Engineer: The target is Diphthamide biosynthesis protein 3: MGAYYDEIEIEDMVWDAEKRVYHYPCPCGDRFEISRQQLANYEDIATCPSCSLIIRVIYDPVSRHFVR

The starting antibody Fv, numbered sequentially along each chain (H: heavy, L: light, with target residues unprefixed), is: VH: EVQLVESGGGVVQPGRSLRLSCAASEFTFSIYAMHWVRQAPGKGLEWVALIYSNGSKKYYADSVKGRFTISRDNSKNTLYLQMNSLRAEDTAVYYCARLPPTRRRYYYDEEVWGQGTTVTVSS VL: EIVMTQSPAFMSATPGDKVNISCKASQDIRKFLNWYQQKPGEAAIFIIQEASYLAPGISPRFSGSGYGTDFTLTINNIESEDAAYYFCLQFFDSPYTFGGGTKVEIK

The predicted pose of the binder on its target:
């Protein structure tokens, strides 16, 4: 149905303070990324800078605990 | 069935070169990073190199940096390892592998290893 | 480069034993650790994904635990067919690195 490689929970992503994104491993070798600003805007798609794969990020849009 | 088949191993003298190939079939090779892993006789597994699916980045173990080059040709579904300045400690079975990064929620994304090709470096 | 340290390097077990194999990372790798089994003369097979998830077709006698830096593979009710080398692999950051392995023998 969707074009997602996978759906993963935000709790499984890792915060990268230098790039200011949550990241998650991509099968292409790089990492999927989604920023706090994107999450704050209710976005749920993490994209990979090195390929066209995407994942859906599962989080509670009412809860804002993803800062840490 | 998903398959990886290595070739190009052999017996060579120290200081010489070999090029290993790995033919991939029955999966979309171009979306996966690919790896070389080796195992010396009687020893554990050693990760050797990784190449991104599009070839844009390559990573190497410290033991092979500057001597080995990983490459791929997505049009031929083939992974390569160019091994220069070979040393006795490079003697091993070399495996190519597709190592999926994580568990998938809705799909099984199978980890795949080849059967290996043997490289022996001796005088 | 992230160093993975396995212990013990060798162990001997009796059928029916519970066996624990430790893998320690030199830095926090979250849950991004896999476990592999390799029988002599065979290719390695995948047994535990992401520290704790059992691979399809693998006996539920195997389990994994841990997060961060300390990880354990547990084999309950060990059987003679479990004699093998066991390796952890971190895939948190490149270059990926294996632990040194644990050889398990069954008496």
């Amino acid at each position: 149905m969707g074009a997602y490689y996978d759906e993963i929970e935000i709790e499984d992503m890792v915060w990268d303070a230098e790039k200011r994104v949550y990241h998650y491993p991509c099968p292409c070798g790089d990492r999927f990324e989604i920023s706090r600003q994107q999450l704050a805007n209710y976005e749920d798609i993490a994209t990979c800078p090195s390929c066209s794969l995407i994942i859906r990020v599962i989080y509670d849009p009412v809860s804002r605990h993803f800062v840490r | 069935e998903v398959q990886l088949v290595e070739s190009g191993g052999g017996v060579v003298q120290p200081g010489r070169s070999l090029r290993l190939s790995c033919a991939a079939s029955e999966f979309t090779f171009s979306i996966y990073a690919m790896h070389w892993v080796r195992q010396a006789p009687g020893k554990g597994l050693e990760w050797v190199a990784l190449i991104y699916s599009n070839g844009s980045k390559k990573y190497y173990a410290d033991s092979v940096k500057g001597r080995f080059t990983i490459s791929r040709d997505n049009s031929k579904n083939t992974l390569y390892l160019q091994m220069n300045s070979l040393r006795a400690e490079d003697t091993a079975v070399y495996y190519c592998a597709r190592l999926p990064p994580t568990r998938r929620r809705y799909y099984y994304d199978e980890e795949v290893w080849g059967q290996g090709t043997t490289v022996t470096v001796s005088s | 480069e992230i160093v993975m340290t396995q212990s013990p390097a060798f162990m001997s077990a009796t059928p029916g034993d519970k066996v624990n194999i430790s893998c320690k990372a030199s830095q926090d790798i979250r849950k991004f650790l896999n476990w592999y089994q390799q029988k002599p003369g065979e290719a390695a097979i995948f047994i535990i994904q992401e520290a704790s998830y059992l691979a399809p077709g693998i006996s539920p006698r195997f389990s994994g635990s841990g997060y961060g830096t300390d990880f354990t593979l547990t084999i309950n009710n060990i059987e003679s067919e479990d004699a093998a080398y066991y390796f952890c692999l971190q895939f948190f950051d490149s270059p990926y690195t294996f632990g040194g392995g644990t050889k398990v023998e069954i008496k």

Analyst: Every structure and outcome here is a computed prediction, unconfirmed by experiment.

Engineer: Tell me if H:Y52V+H:N54I+H:Y107F+L:F32H compromises binding.

Analyst: Yes, predicted binding is severely compromised, so the starting design remains the current lead. There, H:Tyr52 lies against Gly29, Asp30 and Ser50, H:Asn54 hydrogen-bonds to the Ser50 backbone, and L:Phe32 covers Val14, Tyr24 and Pro25. H:Tyr107 has no lasting contact. The variant cannot be placed reliably on the target, so blaming lost aromatic surface is only an inference.

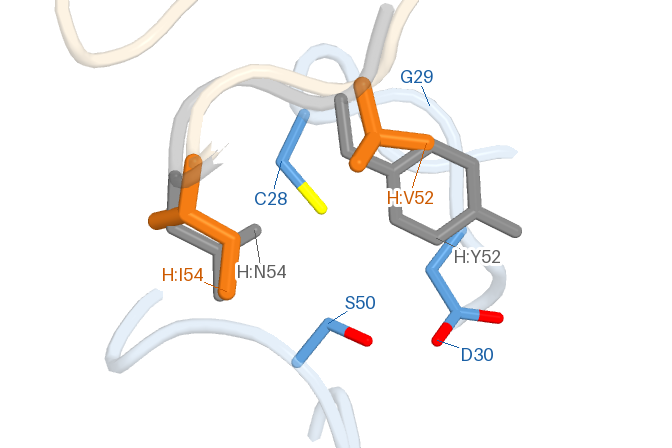
H:Y52V+H:N54I near Gly29, Asp30 and Ser50, with old side chains gray, new ones orange and target residues blue. Throughout, dashed lines are the polar contacts of just the one model drawn; only those that persist from model to model count as bonds in the text.

Engineer: Suppose H:Y32N+L:D93F were introduced. What would happen to binding?

Analyst: Probably little change, and the current lead stays. H:Asn32 only grazes Pro27, where tyrosine rested, L:Phe93 gives up the salt bridge to Arg31, and L:Phe32 loses Val14. New hydrogen bonds from L:Arg30 to the Glu11 and Met13 backbone may compensate.

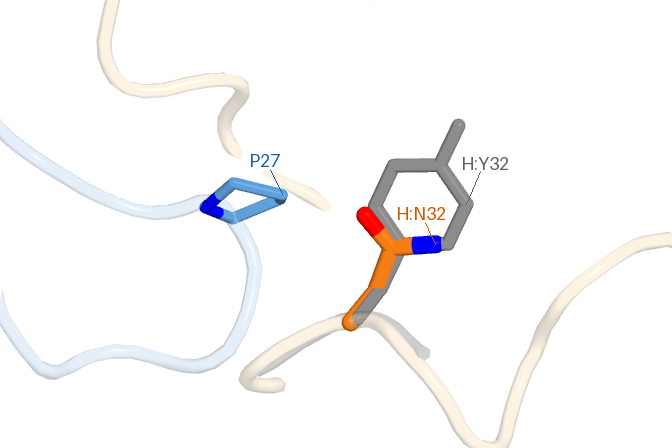
H:Y32N beside Pro27.

Engineer: Would L:F91Y+L:F92Y leave it binding any differently from the current lead?

Analyst: Yes, more strongly in the prediction, and both substitutions carry forward. Each adds a hydroxyl to a CDR-L3 ring. L:Tyr91 now brushes Pro25, while L:Tyr92 preserves the Val14 contact and backbone hydrogen bond to Arg31. In CDR-H3, H:Arg105 settles against Glu7 and H:Arg104 loses its packing with Asp6. These small shifts don't clearly explain the gain.

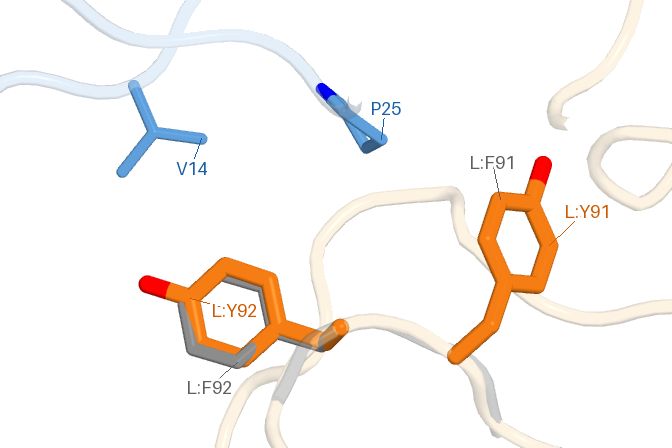
L:F91Y+L:F92Y with Val14 and Pro25.

Engineer: Does L:K31G+L:Y53K make the binder stickier?

Analyst: No, it is predicted to be less sticky, so the pair is dropped. L:Lys31 in CDR-L1 forms a salt bridge with Asp12, which glycine has no side chain to reach. Neither residue at L:53 engages the target consistently, making the lost charge pair the likelier cause.

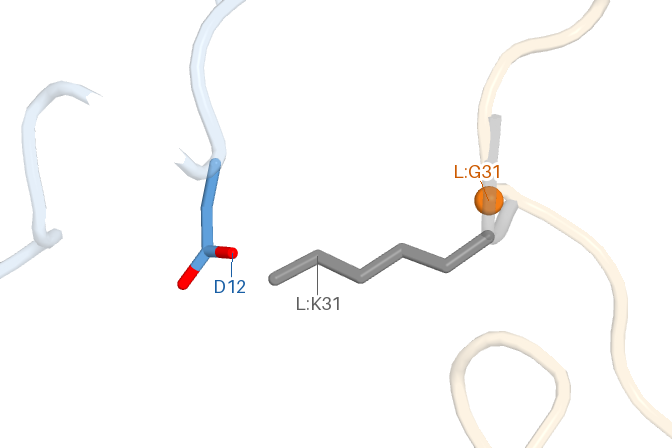
L:K31G beside Asp12.

Engineer: Imagine a version differing from the current lead only by H:R105I+H:Y106M. How would its affinity compare?

Analyst: Predicted affinity is lower, and the current lead holds. H:Arg105 hydrogen-bonds to the Glu7 backbone and pairs with Glu9, whereas isoleucine loses touch with the target. H:Met106 lies against Asp6 and Glu7 as tyrosine did. That suggests this acidic stretch favors a long, positive side chain at H:105.

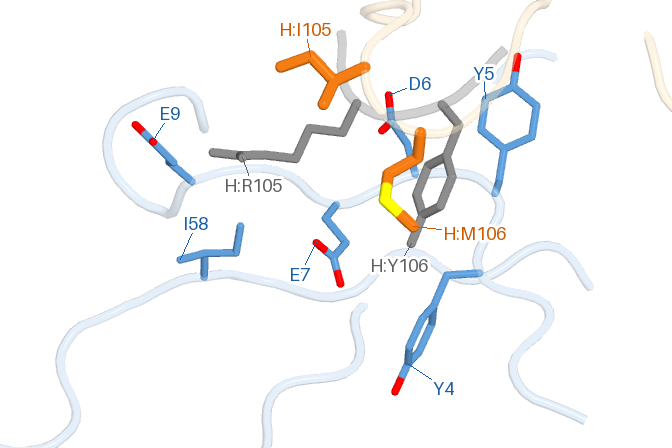
H:R105I+H:Y106M near Asp6, Glu7 and Glu9.

Engineer: Tell me if H:Y32L+H:Y52H compromises binding.

Analyst: Yes, modelled binding weakens, so neither is kept. H:Leu32 in CDR-H1 scarcely reaches Pro27. H:His52 in CDR-H2 keeps Gly29 and Asp30 and adds a hydrogen bond to the Gly29 backbone, but loses Ser50. Since H:Tyr32 was replaced without net cost in round two, I suspect the smaller ring at H:52 more.

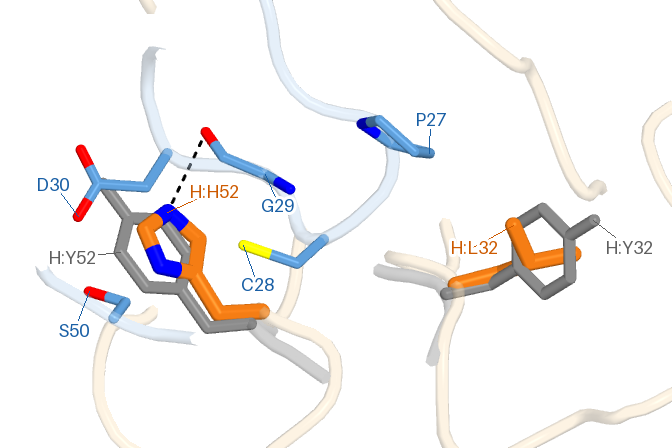
H:Y32L+H:Y52H with Pro27, Gly29, Asp30 and Ser50.

Engineer: Suppose we introduce H:I31M+H:S53A. What happens to binding?

Analyst: It is expected to improve, and this becomes the current lead. H:Ile31 only skimmed Pro27, Cys28 and Leu53, while the longer, flexible methionine nestles against Tyr5 and Leu53. H:Tyr106 also gains Tyr5. H:Ala53 retains serine's packing and backbone hydrogen bond with Cys28, neither of which needs a hydroxyl. Better hydrophobic contact is a plausible reason, though the substitutions aren't separated.

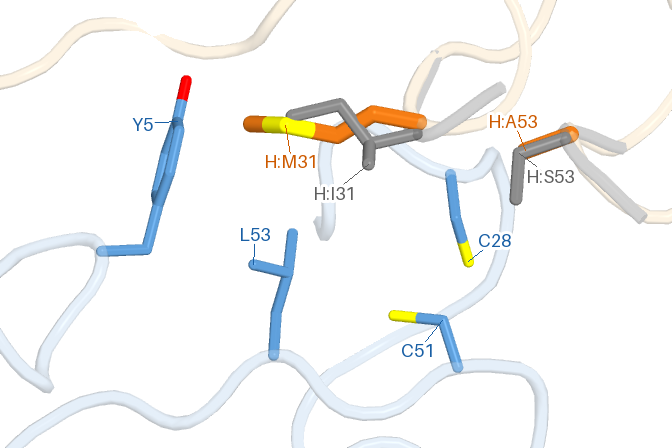
H:I31M+H:S53A near Tyr5, Cys28 and Leu53.

Engineer: Would H:Y32L+H:R104K+H:R105Q+L:K31N bind any differently?

Analyst: Yes, far more weakly by prediction, so the set is discarded. H:Lys104 touches Asp6 but lacks arginine's backbone hydrogen bond there and its salt bridge to Asp12. H:Gln105 lets go of Asp6, Glu7 and Glu9, and L:Asn31 cannot form lysine's salt bridge to Asp12. H:Leu32 meets Pro27 only lightly, and H:Met31 loses its packing. H:Thr102 gains Tyr5 and Tyr24, apparently too little to offset the lost charge pairing.

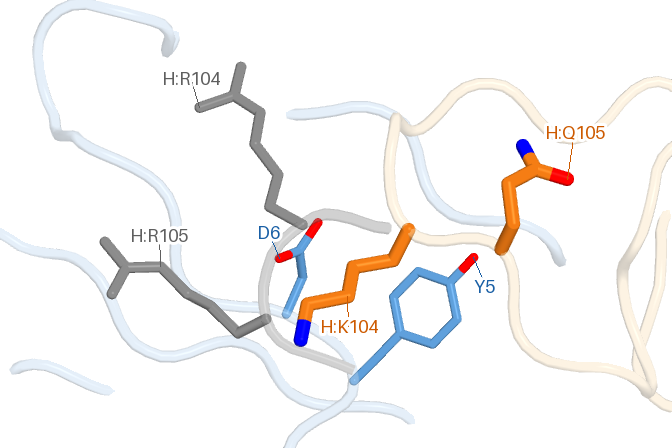
H:R104K+H:R105Q near Tyr5 and Asp6, with the old binder overlaid on the new pose.

Engineer: Does H:K58Q+L:R30Y+L:L33V+L:D93E make it stickier?

Analyst: Yes, stickier in the prediction, and all four enter the current lead. L:Tyr30 replaces arginine against Val14, offering that nonpolar side chain a ring. L:Glu93 retains only a faint contact with Arg31 in place of the salt bridge. H:58 and L:33 make no regular target contact before or after. L:Tyr92 gains a hydrogen bond to His23, and L:Glu50 meets Tyr24, although it nears the like-charged Asp12. The light chain may fit better overall, but no single substitution can take credit.

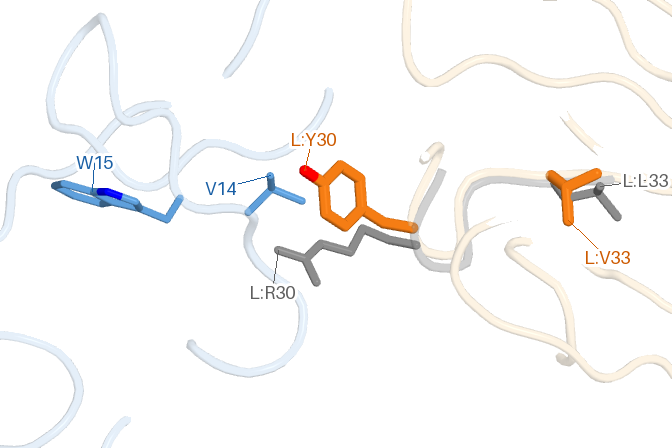
L:R30Y+L:L33V with Val14 and Trp15.

Engineer: Imagine the current lead with H:Y32V+H:N54G+H:P101I+H:R104H. How would affinity compare?

Analyst: It is computed to be lower, so we leave these behind. H:Val32 loosens the Pro27 contact, H:Gly54 loses the hydrogen bond to Ser50, and H:His104 loses the backbone hydrogen bond to Asp6. H:Ile101 still covers Pro25, Cys26 and Pro27, though replacing proline may make CDR-H3 floppier. Several small losses could be adding up.

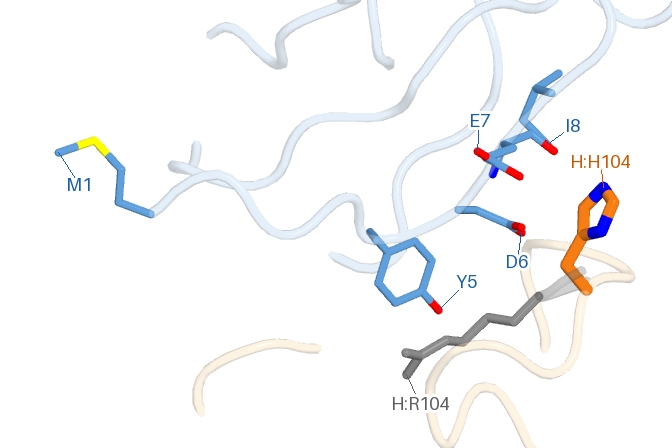
H:R104H near Tyr5, Asp6 and Glu7.

Engineer: Tell me if H:N54P+L:E50L compromises binding.

Analyst: No, predicted binding is intact, though with no gain the current lead stays. H:Pro54 gives up the hydrogen bond to Ser50. L:Leu50 in CDR-L2 sheds glutamate's hydrogen bond and close fit with Tyr24, but also removes a negative charge near Asp12. Relief of that repulsion may balance the losses.

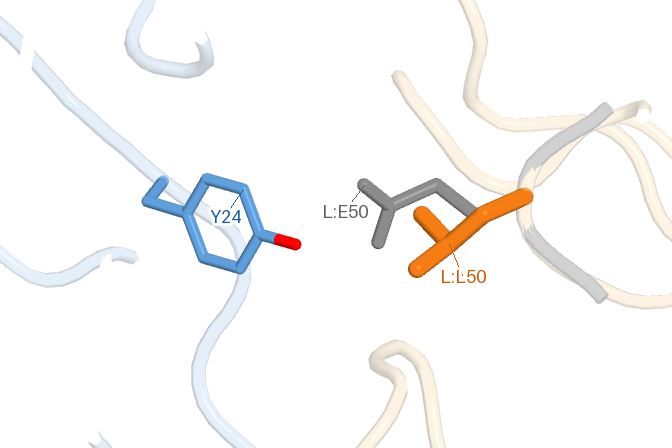
L:E50L beside Tyr24.

Engineer: Suppose H:Y52E+L:F32Y went in. What would happen?

Analyst: Predicted binding falls sharply, and neither carries forward. H:Glu52 keeps only Gly29, losing Ser50 and Asp30, whose charge would tend to repel it. L:Tyr32 holds Val14 and Pro25 but loses Tyr24, and L:Tyr92 comes away from Val14 and loses its His23 hydrogen bond. The extra hydroxyl may disturb this aromatic cluster, but either substitution could be responsible.

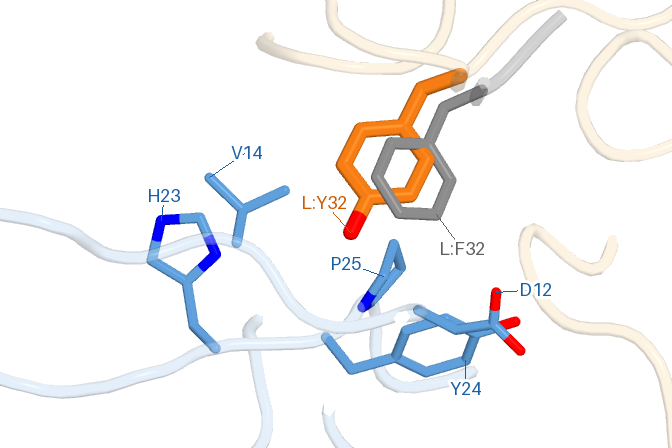
L:F32Y among Val14, His23, Tyr24 and Pro25.

Engineer: Would H:A33M+L:E93S bind any differently from the current lead?

Analyst: Yes, it is expected to bind more weakly, so it is set aside. H:Met33 keeps alanine's backbone hydrogen bond to Pro27 and contact with Cys28, and adds Gly29. L:Ser93 is as marginal at Arg31 as glutamate was, and H:Asp109 loses its packing with Tyr5. The contacts offer no clear explanation, though methionine may be bulky for so close a backbone approach.

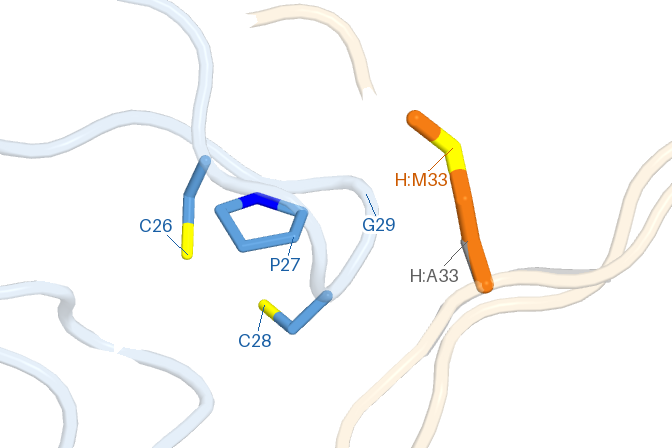
H:A33M against Pro27, Cys28 and Gly29.

Engineer: Does H:A53V+H:N54Q make it stickier?

Analyst: No, the modelled binder is less sticky, and the current lead stands. H:Val53 preserves alanine's contacts with Cys28. The longer H:Gln54 loses the hydrogen bond to Ser50, while H:Tyr52 gains one to the Gly29 backbone. Losing the Ser50 bond was tolerated in round eleven, so crowding by the branched valine may contribute.

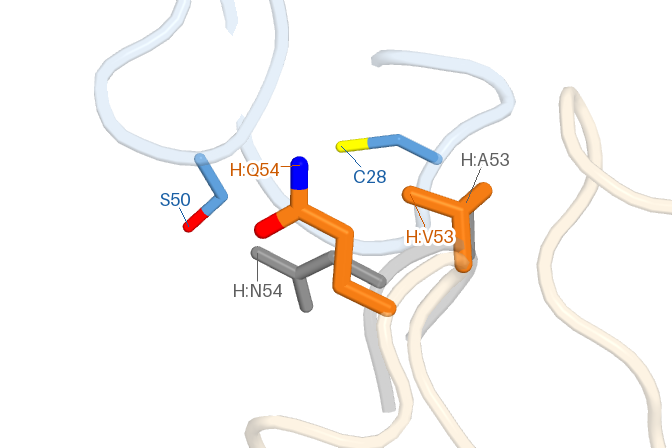
H:A53V+H:N54Q with Cys28 and Ser50.

Engineer: Imagine a version differing only by H:M31N+H:A53S+L:Y30R+L:Y92F. How would its affinity compare?

Analyst: Predicted affinity is lower, so these are not adopted. H:Asn31 loses the Met1 contact that methionine makes in the current lead, and merely grazes Pro27 and Cys28. H:Ser53 meets Cys28 as alanine does. L:Arg30 trades Val14 for hydrogen bonds to the Glu11 and Met13 backbone. L:Phe92 lacks the hydroxyl and loses His23, along with its packing against Arg31. The polar gains seem not to repay these losses.

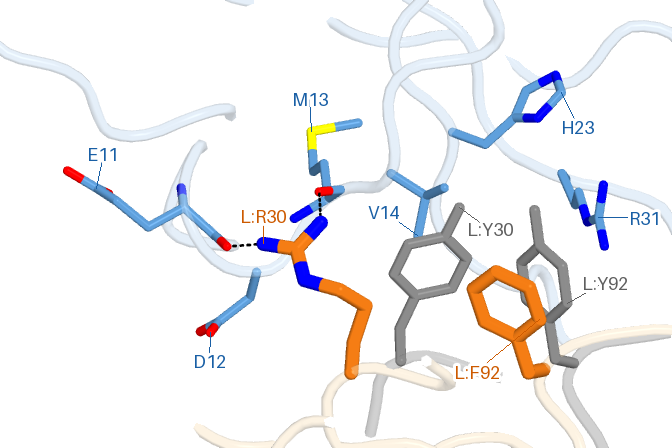
L:Y30R+L:Y92F near Glu11, Met13, Val14, His23 and Arg31.

Engineer: Which design comes out best?

Analyst: The one from round nine, carrying H:I31M+H:S53A+H:K58Q+L:R30Y+L:L33V+L:F91Y+L:F92Y+L:D93E. It is predicted to bind far better than the start, with a confidently modelled interface.

Its sequence is: VH: EVQLVESGGGVVQPGRSLRLSCAASEFTFSMYAMHWVRQAPGKGLEWVALIYANGSKQYYADSVKGRFTISRDNSKNTLYLQMNSLRAEDTAVYYCARLPPTRRRYYYDEEVWGQGTTVTVSS VL: EIVMTQSPAFMSATPGDKVNISCKASQDIYKFVNWYQQKPGEAAIFIIQEASYLAPGISPRFSGSGYGTDFTLTINNIESEDAAYYFCLQYYESPYTFGGGTKVEIK

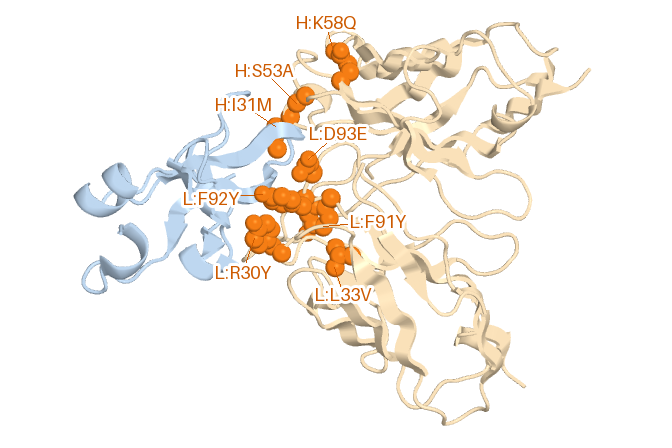
The final complex, with the target pale blue, the binder pale orange and side chains that differ from the start as orange spheres.

Engineer: What does this target want from a binder?

Analyst: The predictions favor aromatic cover over Val14, His23, Tyr24 and Pro25, supplied by phenylalanine at L:32 and tyrosines at L:30, L:91 and L:92. Along the stretch from Pro27 to Asp30, they favor tyrosine at H:52 and small residues at H:33 and H:53, where backbone meets backbone. Flexible, nonpolar methionine suits H:31.

Facing the acidic Asp6, Glu7, Glu9 and Asp12, they favor arginines at H:104 and H:105 and lysine at L:31, although only the lysine shows a salt bridge in the final model. H:32, H:54, L:50 and L:93 tolerate some changes.

Because substitutions come in groups, each preference is an inference. The predictions argue against stripping those positive charges, replacing H:Tyr52 or L:Phe32, and adding bulk beside Cys28.